The binder covers one face of a helix on a DUF2240 family protein from Halobacteria, along with parts of the neighboring strands and helices. This surface mixes charged side chains with threonines and hydrophobic patches.

Target sequence: MLSADELAGVVDLFGALSRPELSEALSELAYRRGEDPPEEIVEDAVAAFALVGFVDDGHRLFAPGPAAFPTLPEGAEDLPHILDQQPRSVDRAAVAEAAADRLRTEAACAATLGATDRAERLVDISYDLETWAALDLSGVRSRLDATLDGTN

Starting minibinder, 72 residues: MQEEMREIFDLLMQIYEYNPDSRQALKKVFNYAKGLVKEGKKDPDKKEEVKKELEKIIKDLKEILEILKENN

Predicted structure:
């Protein structure tokens, strides 16, 4: 069964994919593997920051995110040839900025909701993002401190 | 409380425009605020407490929107 890291691997093969392109790649991969991916794999990968949406020249694309260890699944190597699609050049800074803005937004939401489990995940993702990009996300973690302490 | 809810909705829609991938989190915040308003309508003694909670949500949403505007 396809994992979030494997989905990130498929996307990484192309650099970035739009949502329709991602759906097409998944359909072809499912045909080749004889197995459908989990129905919610894209939504789950995005929620986990294994994929990050960003805008490039007015188009919304997805790239591998800071929480992913992209892993090319069996059967995916030939997808660019089969789909006749050239890999994109990806502005890594743009992806990182989109991830950071999203992390700030969701940290504020988790704090408002008192969502302790999500807050713990967002703290972990903040460290992943700092390793991935030259960012200081200590403010995000400070915002989440009350949520994590107050539920004690 | 109606004025606060209108402002919360407007802020959430502006944030959504910058961060579509956060839609589910933003929807949960909106539903949370709606729940607070329902409690304030059921129990008039809680109206001031609810109003303060809504104002805190507004403050937090404004802070995030400002950050998003500067980054974009």
């Amino acid at each position: 069964m396809l994992s979030a890291d494997e989905l990130a691997g498929v996307v990484d093969l192309f650099g970035a994919l739009s949502r329709p392109e991602l759906s097409e790649a998944l359909s072809e991969l499912a045909y080749r593997r004889g197995e459908d991916p989990p129905e919610e794999i894209v939504e789950d990968a995005v929620a986990a920051f294994a994929l990050v949406g960003f805008v490039d020249d007015g188009h919304r694309l997805f790239a591998p995110g800071p929480a992913a260890f992209p892993t090319l699944p069996e059967g995916a190597e030939d997808l660019p040839h089969i789909l006749d699609q050239q890999p994109r050049s990806v502005d890594r800074a743009a992806v990182a900025e989109a991830a950071a803005d999203r992390l700030r937004t969701e940290a504020a939401c988790a704090a408002t909701l008192g969502a302790t489990d999500r807050a713990e995940r967002l703290v972990d993702i903040s460290y992943d993002l700092e390793t991935w990009a030259a960012l200081d996300l200590s403010g995000v973690r400070s915002r989440l401190d009350a949520t994590l302490d107050g539920t004690n | 409380m109606q004025e606060e809810m209108r402002e919360i909705f407007d802020l959430l829609m502006q944030i959504y425009e910058y961060n579509p991938d956060s839609r589910q989190a933003l929807k949960k915040v909106f539903n949370y605020a709606k729940g607070l308003v329902k409690e304030g309508k059921k129990d008039p003694d809680k109206k001031e407490e609810v109003k303060k909670e809504l104002e805190k949500i507004i403050k937090d949403l404004k802070e995030i929107l400002e950050i998003l505007k500067e980054n974009n």

All structures and outcomes here are computed predictions, untested by experiment. Each trial mutates the working design, meaning the best so far, and is compared with it. Mutations carry forward only where stated.

## Trial 1

Do D21E and A25Y render the binder less effective at binding the target?

Yes, it is predicted to be less effective. Binder D21 sits in a loop against target V46 and R102, forming a salt bridge with R60 and a hydrogen bond to the G53 backbone. Binder A25, in helix 2, rests on target C109. The variant cannot be placed reliably, and either larger side chain might be a poor fit.

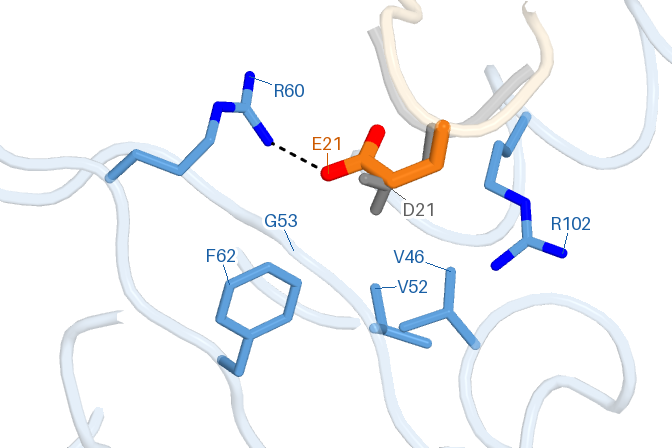
D21E near target V46, G53, R60 and R102, with the old side chain gray, the new one orange and target residues blue. Each close-up shows one of several predicted models, with close polar atoms joined by dashes; the text follows the consensus of the predictions, so the two can differ.

## Trial 2

Before I order A25G with L26M, does the pair hurt binding?

Yes, predicted binding suffers. In helix 2, glycine only grazes target C109 and L113, while methionine packs against target T105, which leucine merely brushed. Losing alanine's packing on C109 and its support for the helix may outweigh that gain.

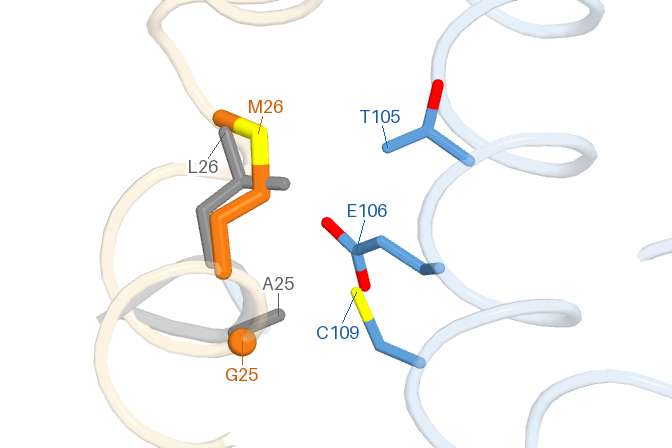
A25G and L26M near target T105, E106 and C109.

## Trial 3

Frankly, is K28F bad news for binding?

No, the prediction is about neutral, and K28 stays. Lysine and phenylalanine both reach from helix 2 to target L113, while binder P20 loses its packing against target R60. An aromatic ring seems to offer no net advantage here.

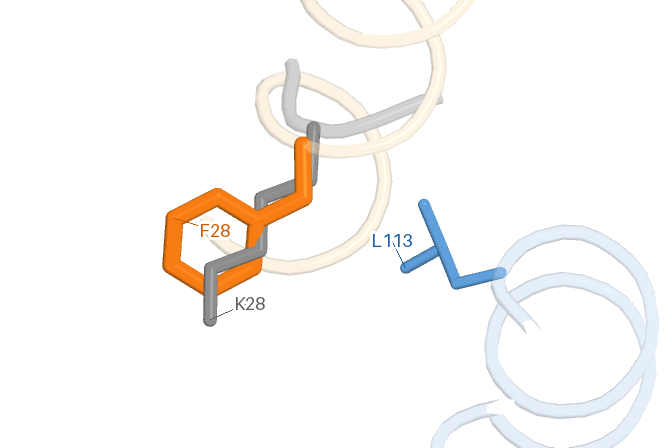
K28F beside target L113.

## Trial 4

What does D21Y do to affinity for the target?

It lowers predicted affinity sharply. No dependable binding arrangement emerges. Tyrosine lacks the negative charge that pairs with target R60, and its ring is probably too bulky for the space by target V46 and R102.

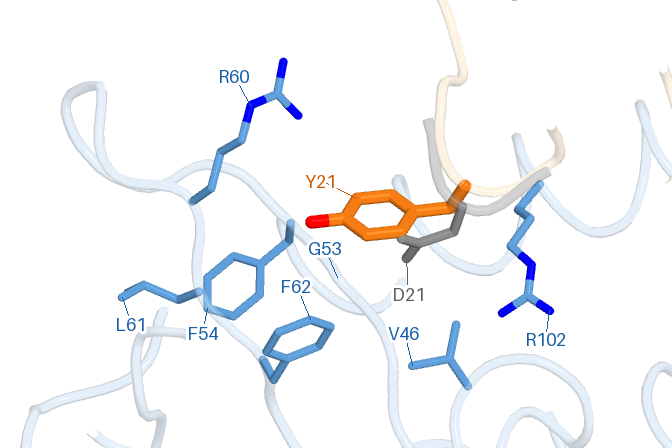
D21Y among target V46, G53, R60 and R102.

## Trial 5

Do Y32F and N72A make the binder less effective?

Yes, modelled binding is weaker. Phenylalanine keeps tyrosine's packing from helix 2 onto target T112 and L113, but alanine at the binder's tail gives up a hydrogen bond to target D101. That loss is a plausible cause, though the missing tyrosine hydroxyl could also matter.

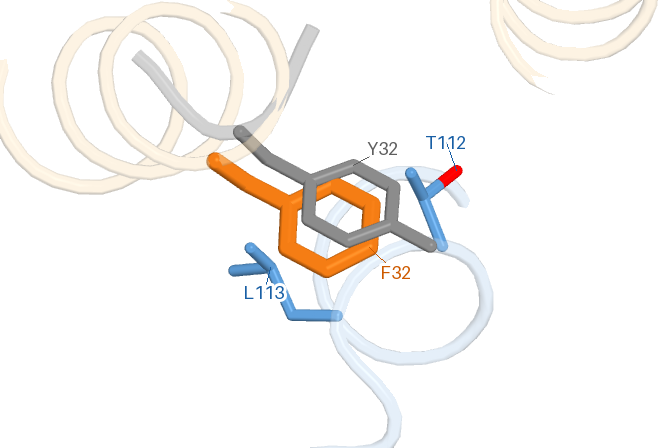
Y32F beside target T112 and L113.

## Trial 6

Before N19Q and K28E go on the order sheet, do they hurt binding?

Yes, binding is expected to suffer. Binder loop residue N19 hydrogen-bonds to target T105 and the R102 backbone, and binder K28 lies against target L113. The new contacts are uncertain. Glutamine may overreach its partners, or glutamate may be unwelcome near an acidic target.

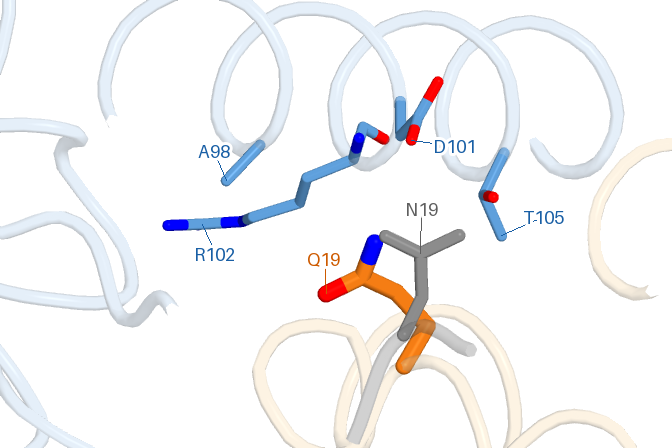
N19Q near target A98, D101, R102 and T105.

## Trial 7

Honestly, is L26S with I67F bad news?

Yes, predicted binding falls steeply. Binder L26 only brushes target T105 and C109, as I67 in binder helix 3 does target R104, and the variant has no reliable placement. Such light contacts explain little, so the mutations may instead disturb the binder's own packing.

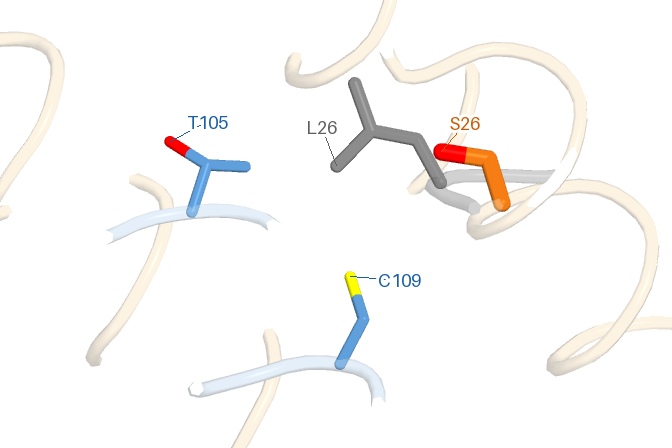
L26S near target T105 and C109.

## Trial 8

How does I64M affect affinity?

It lowers computed affinity. Isoleucine in helix 3 nestles against target T105, A108 and R143, whereas methionine leaves the complex uncertain. A long, flexible chain may fill this spot less well than a compact, branched one.

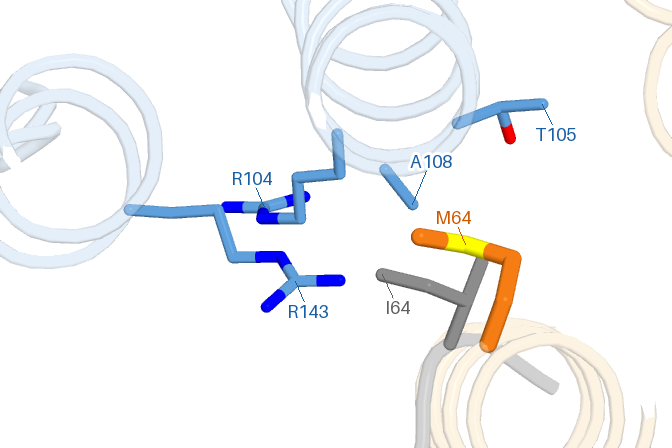
I64M among target R104, T105, A108 and R143.

## Trial 9

Does L68T leave the binder less effective?

Yes, less effective in the prediction. Leucine, late in helix 3, leans on target D101, and threonine's contacts cannot be assigned with confidence. Being shorter and less suited to a helix, it may weaken both the packing and the local structure.

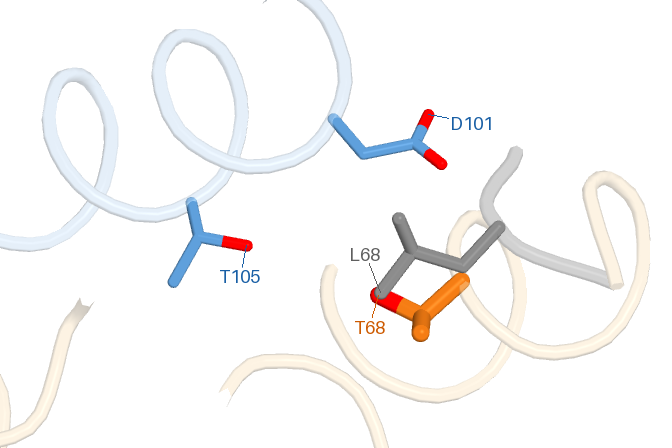
L68T near target D101 and T105.

## Trial 10

If I order E63M with I64V, will binding suffer?

No, the pair is predicted to be essentially neutral, and it is not kept. Methionine replaces a salt bridge to target R143 with a glancing touch. Valine holds on to target T105 but loses A108 and R143. These lost helix 3 contacts appear dispensable, at least in this combination.

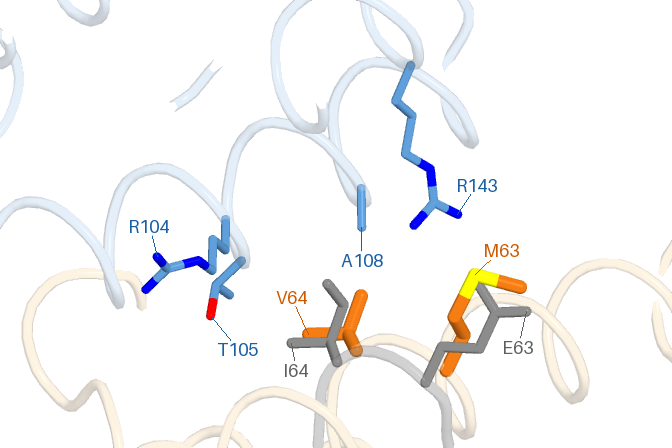
E63M and I64V near target R104, T105, A108 and R143.

## Trial 11

Plainly put, are D21Y and Y32L bad news?

Yes, modelled binding suffers greatly, with no trustworthy placement. The binder loses the charge that pairs with target R60 and the ring that covers target T112 and L113. D21Y alone already causes a large drop, so the effect of Y32L is unknown.

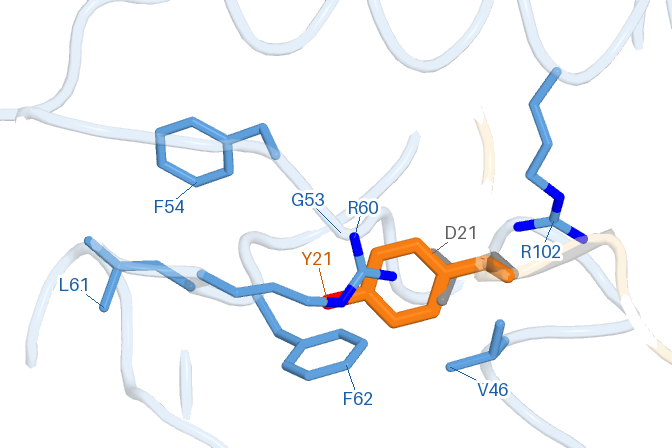
D21Y, with the variant laid onto the earlier design's pose, near target V46, R60 and R102.

## Trial 12

What do Y32E and I57L do to affinity?

They reduce predicted affinity greatly. Binder Y32 and helix 3 residue I57 both meet target T112, and the tyrosine also covers L113. Where the variant sits is unclear. A charge probably suits this largely nonpolar patch poorly, though leucine's different branching may contribute.

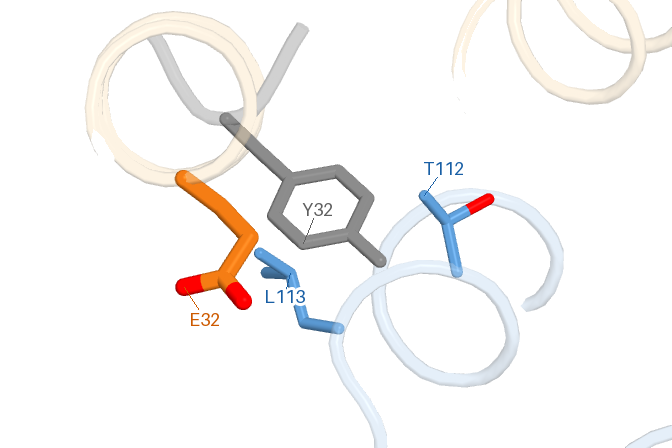
Y32E beside target T112 and L113.

## Trial 13

Do A25S and N71H render the binder less effective?

No, it is predicted to be more effective, and both join the working design. Serine keeps alanine's contact with target C109 and adds a hydrogen bond to E106, although binder S22 stops packing against that glutamate. Histidine, at the end of helix 3, retains a hydrogen bond to target D101 and shifts its packing from D101 to R104. Either the small hydroxyl or the broader ring could account for the gain.

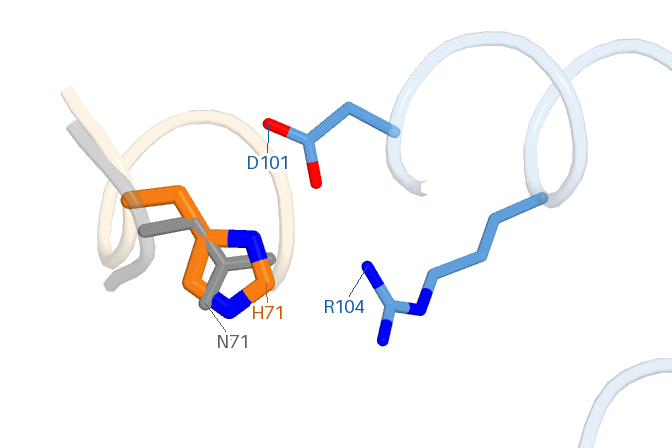
N71H beside target D101 and R104.

## Trial 14

Frankly, is G35S with I64L bad news?

No, good news: predicted binding rises, and both carry forward. Position 35 has no lasting target contact before or after, though replacing glycine may steady helix 2. Leucine keeps isoleucine's contacts with target R104 and T105 while dropping A108 and R143. The contacts alone do not explain the improvement.

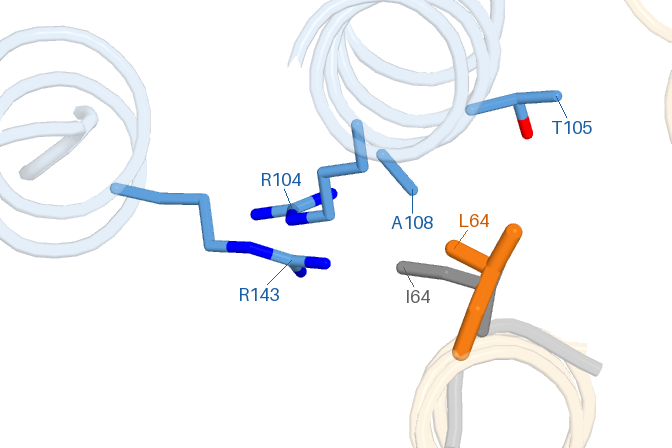
I64L among target R104, T105, A108 and R143.

## Trial 15

What happens to affinity with D21W?

Computed affinity drops sharply. Aspartate in the working design still pairs with target R60 and fits against V46 and R102, while tryptophan yields no convincing complex. As with tyrosine, added bulk and lost charge are the likely reasons.

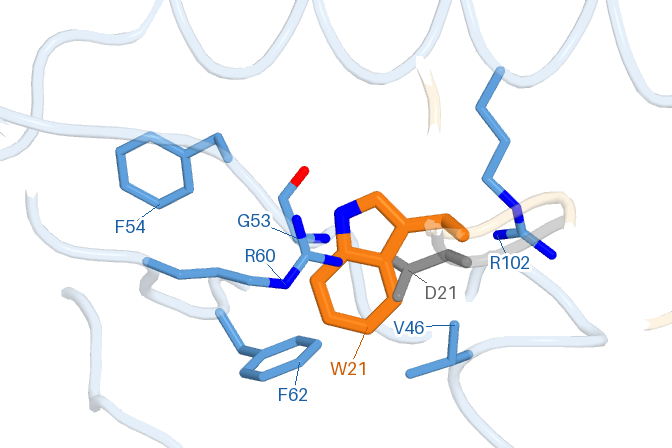
D21W, with the variant laid onto the earlier design's pose, near target V46, R60 and R102.

## Trial 16

Does D45S make the binder less effective?

No, modelled binding improves, and the mutation is kept. Neither aspartate nor serine at this helix 3 position touches the target consistently. Any benefit is presumably indirect, perhaps from carrying less negative charge toward an acidic protein.

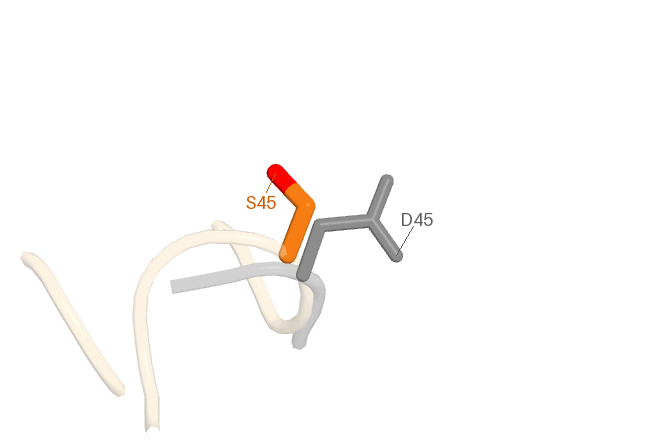
D45S, with no target residue close enough to draw.

## Trial 17

Before I put R23A on the order sheet, does it hurt binding?

No, it is predicted to help a great deal, and it enters the working design. Neither side chain makes a steady target contact, so the contacts offer no explanation. Alanine might settle the start of helix 2, next to the loop bearing binder N19 and D21.

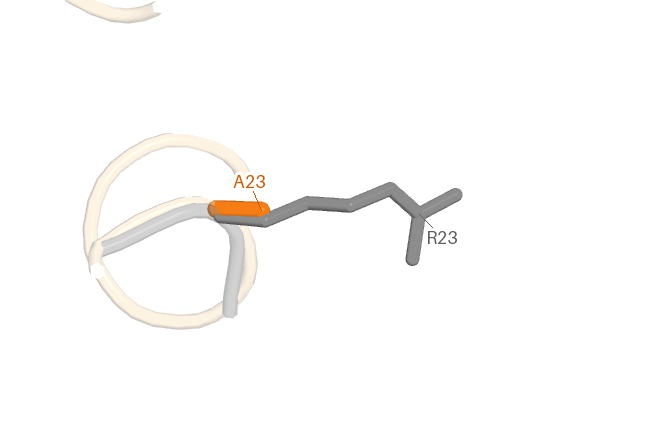
R23A, with no target residue close enough to draw.

## Trial 18

Honestly, are P20G and L64Q bad news?

Yes, predicted binding suffers badly, and the binder sits differently on the target. Proline's light touch on target R60 and leucine's packing against target R104 and T105 vanish, with neither replacement making stable contact. Glycine may loosen the loop, and polar glutamine may be a poor substitute for leucine.

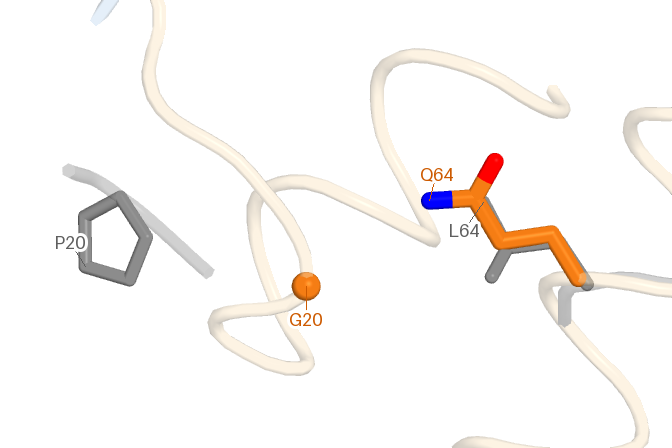
L64Q and P20G, with the old binder laid onto the new pose and no target residue close enough to draw.

## The resulting design

The best design overall carries R23A, A25S, G35S, D45S, I64L and N71H. It is predicted to bind far better than the start, with a confidently modelled interface.

Final sequence: MQEEMREIFDLLMQIYEYNPDSAQSLKKVFNYAKSLVKEGKKDPSKKEEVKKELEKIIKDLKELLEILKEHN

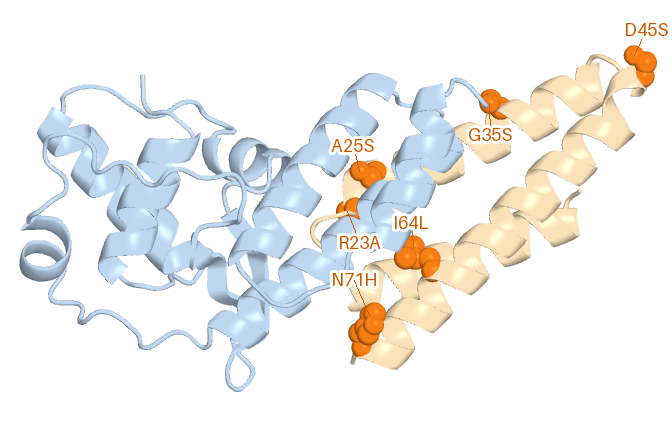
The whole final complex, with the target pale blue, the binder pale orange and side chains that differ from the start as orange spheres.

## What does this target want from a binder?

The predictions favor short polar side chains in the binder's loop: D21 pairing with target R60, N19 hydrogen-bonding to target T105 and the R102 backbone, and S22 to target E106. In helix 2, they favor a small serine at 25, also reaching E106, followed by L26, K28, V29 and Y32 covering target C109, T112 and L113 with help from binder I57.

Along helix 3, they favor a branched hydrophobic residue at 64 against target R104 and T105, and leucine at 68 against target D101. Polar partners complete the final model, with binder D60 meeting target R143, binder H71 now hydrogen-bonding to target R104, and binder N72 to target D101. Outside the contacts, alanine at 23 and serine at 45 each improve predicted binding.

The clearest things to avoid are large aromatics at 21, then methionine at 64 and threonine at 68. Glycine at 25, serine at 26, glutamate at 32, glutamine at 19 or 64, and alanine at 72 also look unfavorable, though each appears only alongside another mutation.